# Fitting a nanobody to the helices of a FlgN family protein

The site on this FlgN family protein from Dethiobacter alkaliphilus is mostly helical, with aliphatic side chains lying among charged and amide groups. A binder has to cover the greasy parts while compensating any polar group it takes away from water.

Target sequence: MEVTLTELLDGLTEIYSRQKVLYGKLAEIALWEAKAIKERDMLGLIDLQQVEGQLMEQVQVLDDAKAQLKEVLLSKLPGRRLTMDQLACAAEPAAYIAHHKIVSEINNLLGEIEQTKRNNAYELSQTLQLNRHGVGA

Starting nanobody: QVQLVESGGGLVQAGGSLRLSCAASGYIYILLPMGWYRQAPGKERELVAGINIGSGKTYYADSVKGRFTISRDNAKNTVYLQMNSLKPEDTAVYYCAALILGPGLREYWGQGTQVTVSS

Predicted complex (target, then binder):
Amino acid sequence: MEVTLTELLDGLTEIYSRQKVLYGKLAEIALWEAKAIKERDMLGLIDLQQVEGQLMEQVQVLDDAKAQLKEVLLSKLPGRRLTMDQLACAAEPAAYIAHHKIVSEINNLLGEIEQTKRNNAYELSQTLQLNRHGVGA
Amino acid sequence: QVQLVESGGGLVQAGGSLRLSCAASGYIYILLPMGWYRQAPGKERELVAGINIGSGKTYYADSVKGRFTISRDNAKNTVYLQMNSLKPEDTAVYYCAALILGPGLREYWGQGTQVTVSS
């Protein structure tokens, strides 16, 4: 029995949904890292970074699963360009709409994580500068 | 119905070795990453090792790198975990898991196999 384009697209959507849960936890970790920096809890920061690493490993496993499904999907579309937007005509509209929605939600969440982590890096560098004493400033 | 069947657990002395097997059977359109998770008493389940069946790419938790090796036998739909240089902290129930596309995408789990490492 052969898998359909709709089933493949729905499978991709489900993998993204599982990744969204992991990215939600990563967003939470980034906020807890901000708190650890503010409170100068460097041991707590290190512990949080270890949990972050474990979550990112799980995200990578799911990234590889997505790549596998994308390869199968592309194998069914000879001569077509290889973007998911171009697959909308080949799959049921509900599957395309759901897929586009989950990808958009993940992109927004990744933007929030990136902003929090950028703020954390800035705050940590300010904390380290305050702890340094330069002679001859 | 998809089934994952683990085998190979048991009792072993520290420094010893075990090889776990996980065989997948049933109706499978696409077999996606398979892997091993473990859960010690009072701890959360953690990823130990995974393998992408298509590409062969492997993943390892830092705590087992260099000691554990995941491999596959695609002809048997079977994944192996070779565990060398075992330590008491490796004691846990080990679960095989797979992400499988059938009519829908689902996560499947084995019943678990006990690994006990005595000092």
């Amino acid at each position: 029995m052969e898998v359909t384009l709709t089933e493949l697209l729905d499978g991709l959507t489900e993998i993204y949904s599982r990744q969204k849960v992991l990215y939600g936890k990563l967003a939470e970790i980034a906020l807890w890292e901000a708190k650890a920096i503010k409170e100068r809890d460097m041991l707590g920061l290190i512990d949080l970074q270890q949990v972050e690493g474990q979550l990112m490993e799980q995200v990578q496993v799911l990234d590889d699963a997505k790549a596998q499904l994308k390869e199968v999907l592309l194998s069914k579309l000879p001569g077509r360009r290889l973007t998911m937007d171009q697959l909308a005509c080949a799959a049921e509209p509900a599957a395309y709409i759901a897929h586009h929605k989950i990808v958009s939600e993940i992109n927004n969440l990744l933007g929030e994580i990136e902003q929090t982590k950028r703020n954390n890096a800035y705050e940590l560098s300010q904390t380290l500068q305050l702890n340094r004493h330069g002679v001859g400033a | 119905q998809v089934q994952l069947v683990e085998s190979g657990g048991g009792l072993v002395q520290a420094g010893g070795s075990l090889r776990l097997s996980c065989a997948a059977s049933g109706y499978i359109y696409i077999l996606l990453p398979m892997g091993w998770y473990r859960q010690a008493p009072g701890k959360e389940r953690e990823l130990v090792a995974g393998i992408n069946i298509g590409s062969g790419k492997t993943y390892y938790a830092d705590s087992v790198k260099g000691r554990f090796t995941i491999s596959r036998d695609n002809a048997k739909n079977t994944v192996y975990l070779q565990m060398n240089s075992l330590k008491p902290e490796d004691t846990a129930v080990y679960y095989c898991a797979a992400l499988i596309l059938g009519p829908g995408l689902r996560e499947y789990w084995g019943q678990g196999t006990q690994v006990t490492v005595s000092s």

Numbering runs sequentially along each chain, not by an antibody scheme. All structures and binding effects are computed rather than measured, and may be mistaken. Each trial is compared with the parent, the best design so far.

## Trial 1

Once asparagine stands in place of Lys57 in the binder's CDR2, predicted affinity is higher. The starting design has no reliable placement on the target, whereas this variant docks with Asn57 hydrogen-bonded to target Asp64. Without an earlier pose, we cannot see what the lysine was doing. Asn57 is carried forward.

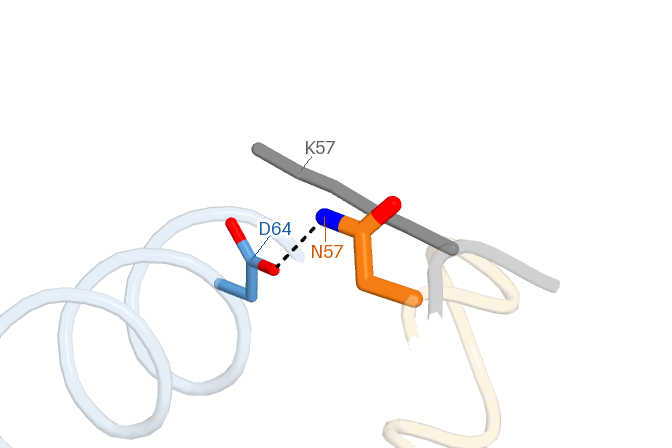
Asparagine in place of Lys57 near target Asp64, with the old side chain gray, the new one orange and the target blue. Throughout, dashed lines are the polar contacts of just the one model drawn; a bond that most other predictions lack is treated as absent in the text.

## Trial 2

Let's talk about phenylalanine in place of Asn52 with tyrosine in place of Gly54, both in CDR2. The pair is predicted to hurt binding badly. In the parent, Asn52 rests against target Asp64 and the Gly54 backbone hydrogen-bonds to target Gln68; the variant has no dependable pose. Two rings may crowd this polar patch, though their effects cannot be separated.

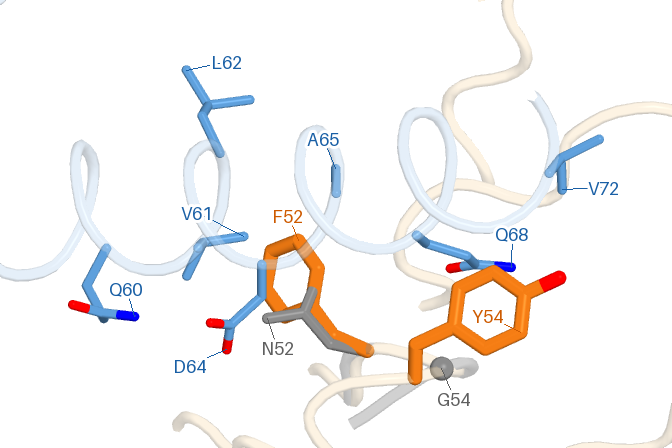
Phenylalanine in place of Asn52 and tyrosine in place of Gly54, overlaid on the parent's pose near target Asp64 and Gln68.

## Trial 3

For phenylalanine in place of Leu105 in CDR3, the model reports severely impaired binding. The leucine lies against target Gly11, Glu14 and Ile15, and with phenylalanine the docking becomes uncertain. Both are hydrophobic, so shape probably matters here.

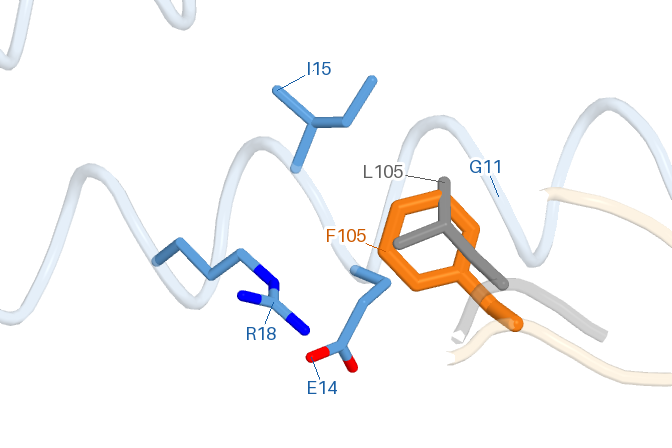
Phenylalanine in place of Leu105, with target Gly11, Glu14, Ile15 and Arg18.

## Trial 4

In the variant with serine in place of Asn52, predicted recognition is far poorer than in the parent. Asn52 sits against target Asp64, and shortening it leaves no convincing complex. This CDR2 position seems to need more than a small polar group.

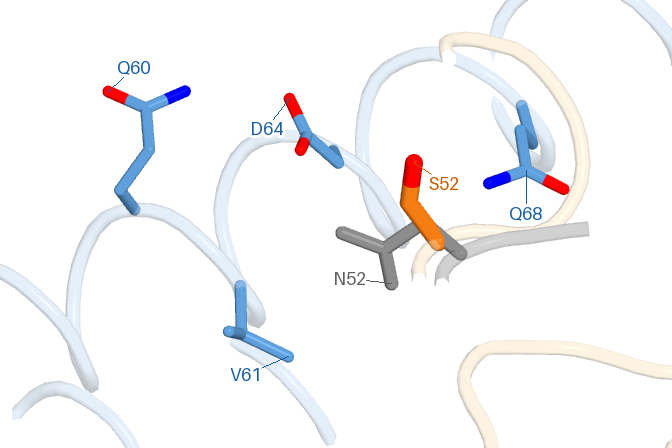
Serine in place of Asn52, with target Gln60, Val61, Asp64 and Gln68.

## Trial 5

Once CDR2 has asparagine in place of Ser55 and arginine in place of Asn57, affinity is expected to rise. Ser55 only grazes target Asp64, while Asn55 hydrogen-bonds to it. Arg57 exchanges the earlier hydrogen bond for packing and a salt bridge with the same carboxylate. Longer reach and complementary charge could both contribute, and both mutations are kept.

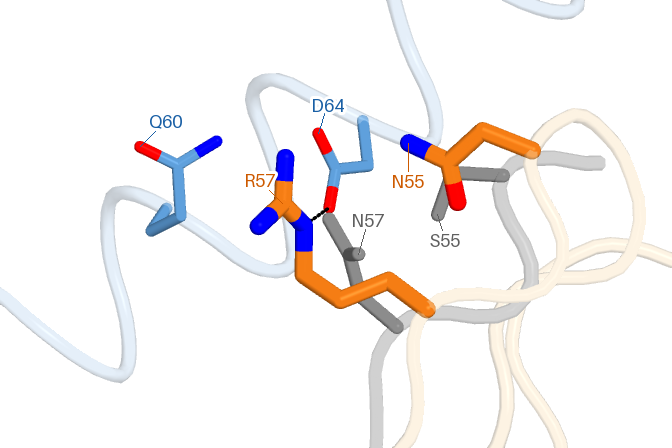
Asparagine in place of Ser55 and arginine in place of Asn57, with target Gln60 and Asp64.

## Trial 6

Consider phenylalanine in place of Pro33 in CDR1, with serine in place of Asn55 in CDR2. Together they greatly weaken predicted binding. The parent's Pro33 touches target Val61 and Ala65, and Asn55 hydrogen-bonds to target Asp64. The variant cannot be placed reliably, and either mutation could be responsible.

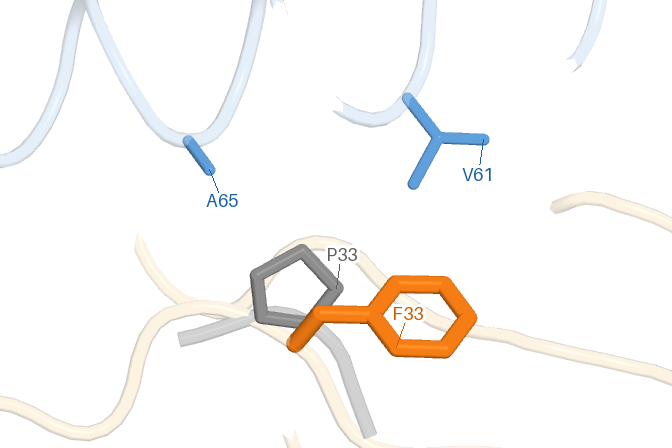
Phenylalanine in place of Pro33, overlaid on the parent's pose near target Val61 and Ala65.

## Trial 7

For threonine in place of Leu31 and phenylalanine in place of Pro33, the model returns improved binding. Position 31 keeps its backbone hydrogen bond to target Gln68. Phe33 meets target Val61 but not Ala65, and binder Ile30 loses contact with target Leu69, so the contacts do not explain the gain.

Phe33 is evidently acceptable here, suggesting that trial 6 suffers from losing Asn55, or that the ring needs Thr31 nearby. Both CDR1 mutations join the parent.

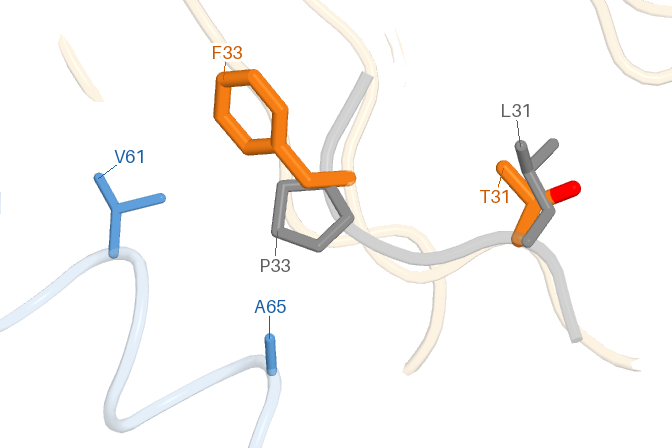
Threonine in place of Leu31 and phenylalanine in place of Pro33, with target Val61 and Ala65.

## Trial 8

With leucine in place of Ile30 in CDR1 and histidine in place of Leu105 in CDR3, modelled recognition is far poorer. Ile30 covers target Val72, and Leu105 covers target Gly11, Glu14 and Ile15; the variant finds no trustworthy pose. Altered branching at 30 or a polar ring at 105 could each disturb this packing.

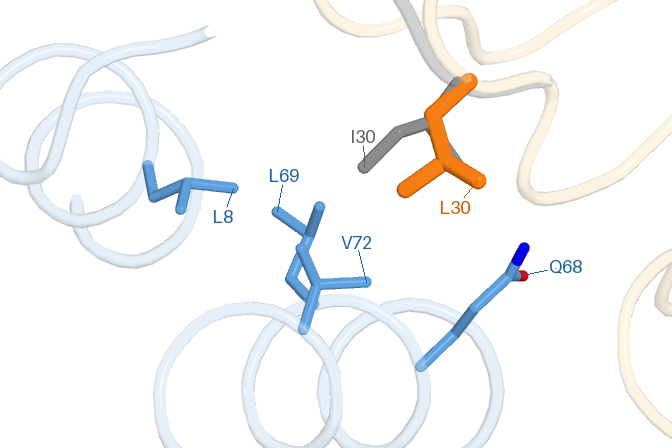
Leucine in place of Ile30, overlaid on the parent's pose near target Leu8, Gln68, Leu69 and Val72.

## Trial 9

Once CDR1 carries phenylalanine in place of Tyr29, computed affinity is much lower. Either ring lies against target Met1, Val3 and Glu7. Only the hydroxyl is removed, so it appears to matter, although these contacts do not show why.

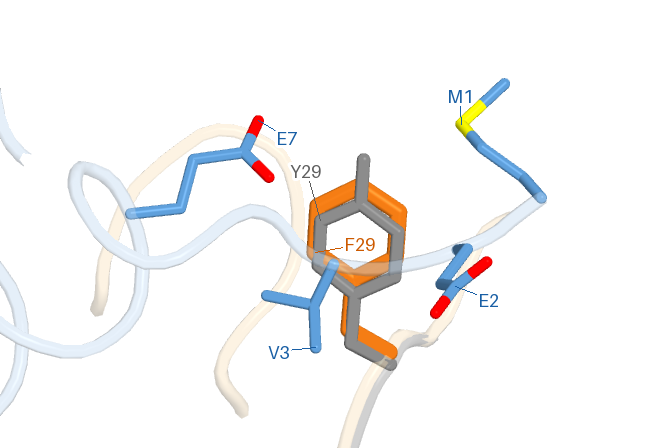
Phenylalanine in place of Tyr29, with target Met1, Glu2, Val3 and Glu7.

## Trial 10

Take aspartate in place of Glu107 in CDR3. It is predicted to help binding. Both acids form a salt bridge with target Arg18, but the shorter one may give up less freedom in doing so. Asp107 is carried forward.

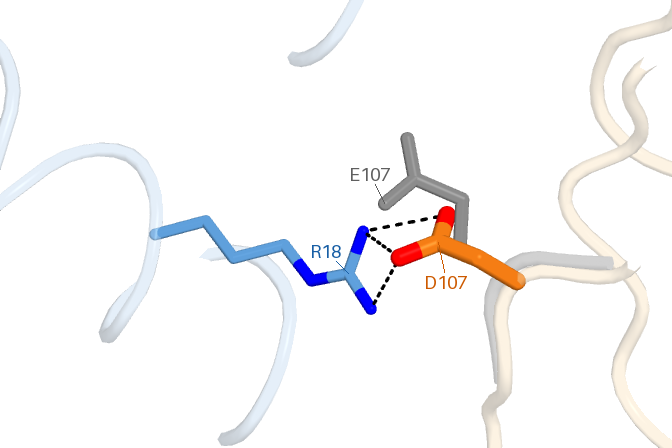
Aspartate in place of Glu107, with target Arg18.

## Trial 11

For isoleucine in place of Leu32 in CDR1 and phenylalanine in place of Leu105 in CDR3, the prediction is sharply impaired binding. Ile32 still meets target Ala65, Gln68 and Leu69. Phe105 adds target Gly11 and Leu69 to the leucine's Glu14 and Ile15, and binder Leu101 reaches target Val3.

Elsewhere, however, binder Tyr29 loses the hydrogen bond it now makes to target Glu7, and binder Tyr59 leaves target Glu57. The extra packing may come at the expense of the wider fit.

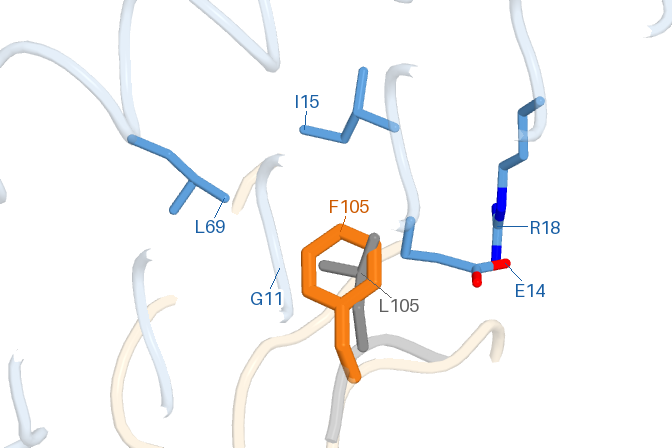
Phenylalanine in place of Leu105, with target Gly11, Glu14, Ile15, Arg18 and Leu69.

## Trial 12

In the variant with tyrosine in place of Leu32, predicted recognition falls far below the parent's. This CDR1 leucine nestles among target Ala65, Gln68 and Leu69, and no credible pose emerges with tyrosine. The larger, polar-tipped ring probably does not fit.

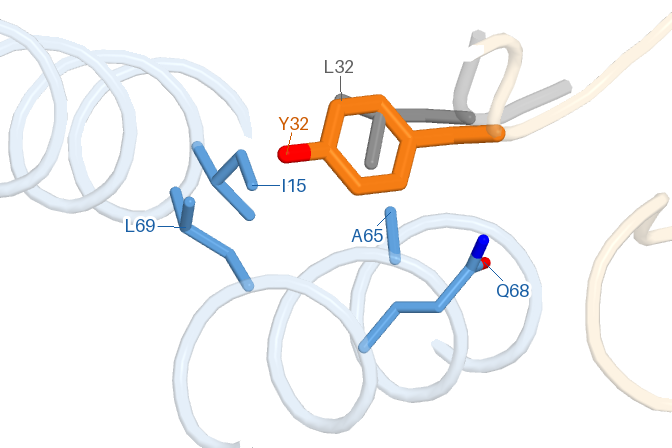
Tyrosine in place of Leu32, with target Ile15, Ala65, Gln68 and Leu69.

## Trial 13

Once serine is in place of Gly54 in CDR2, expected affinity is lower. Ser54 touches target Gln68 but lacks glycine's backbone hydrogen bond to it. The bonds from binder Thr31 to target Gln68 and binder Asn55 to target Asp64 also disappear, suggesting that a side chain here shifts how the loops sit.

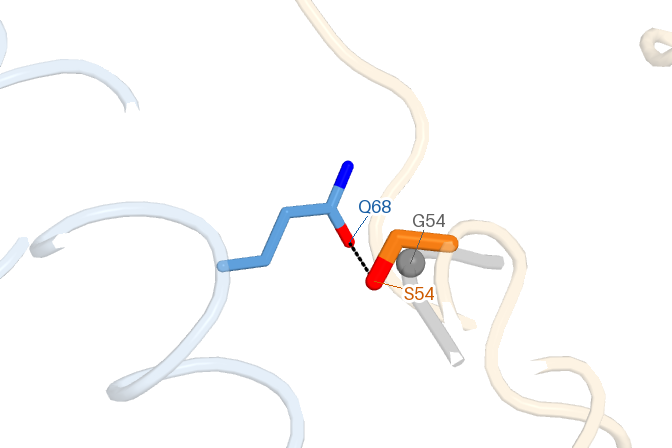
Serine in place of Gly54, with target Gln68.

## Trial 14

Let's turn to asparagine in place of Ile53 in CDR2. It leaves predicted binding about the same. Either residue merely brushes target Gln68. Binder Asn52 gains a hydrogen bond to the target's Asp64 backbone, while Asn55 loses its bond to that residue. Binder Tyr29 and Tyr59 also part from target Met1 and Glu57, respectively. These changes may roughly cancel, and the parent keeps Ile53.

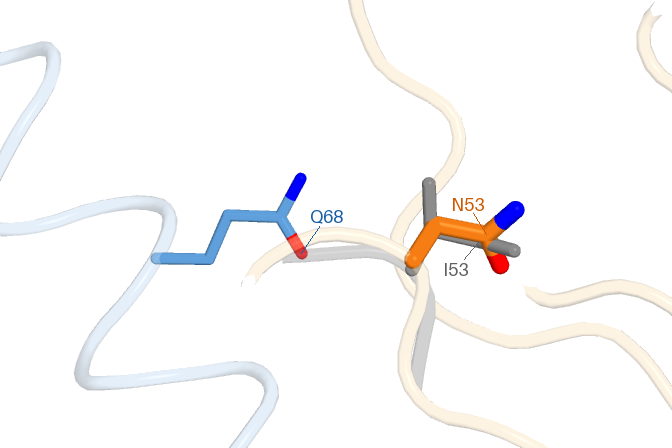
Asparagine in place of Ile53, with target Gln68.

## Trial 15

For aspartate in place of Gly54, the model gives impaired binding. As with serine, simple contact with target Gln68 replaces the backbone hydrogen bond, and binder Thr31 and Asn55 lose their bonds. Binder Tyr29 also leaves target Met1. The resemblance suggests that having a side chain matters more than its charge, and Gly54 stays.

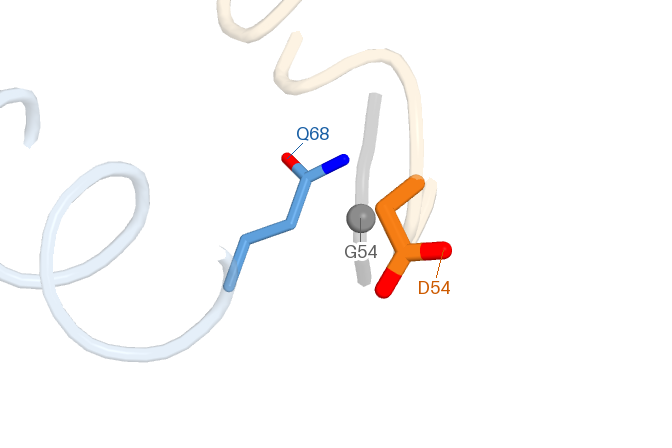
Aspartate in place of Gly54, with target Gln68.

## What this target wants

The best design comes from trial 10 and carries Thr31, Phe33, Asn55, Arg57 and Asp107. It is predicted to bind far better than the start, with moderate confidence in its interface.

Final sequence: QVQLVESGGGLVQAGGSLRLSCAASGYIYITLFMGWYRQAPGKERELVAGINIGNGRTYYADSVKGRFTISRDNAKNTVYLQMNSLKPEDTAVYYCAALILGPGLRDYWGQGTQVTVSS

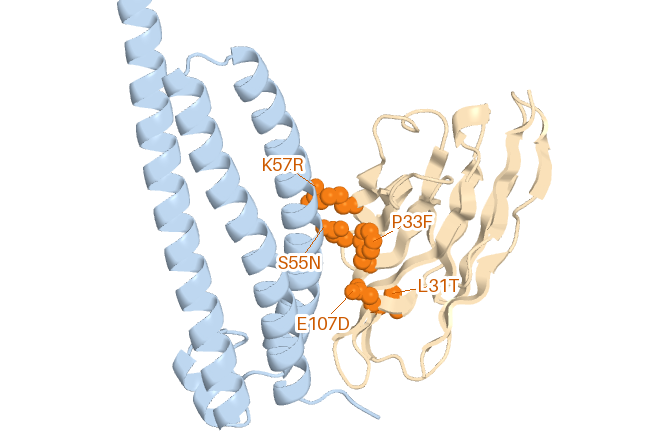
The final complex, with the target pale blue, the binder pale orange and side chains that differ from the start as orange spheres.

The predictions favor a polar cluster around target Asp64: binder Asn52 against it, Asn55 and Tyr59 donating hydrogen bonds, and Arg57 supplying positive charge. Target Arg18 pairs better with aspartate than glutamate at binder position 107. Target Gln68 takes backbone hydrogen bonds from binder Thr31 and Gly54.

For packing, they favor aliphatic Ile30, Leu32 and Leu105 on the binder, Phe33 (alongside Thr31) over target Val61, and Tyr29, hydroxyl included, at the target's N-terminus. They argue against rings at binder positions 32 and 105, replacing Asn52, and adding a side chain at 54.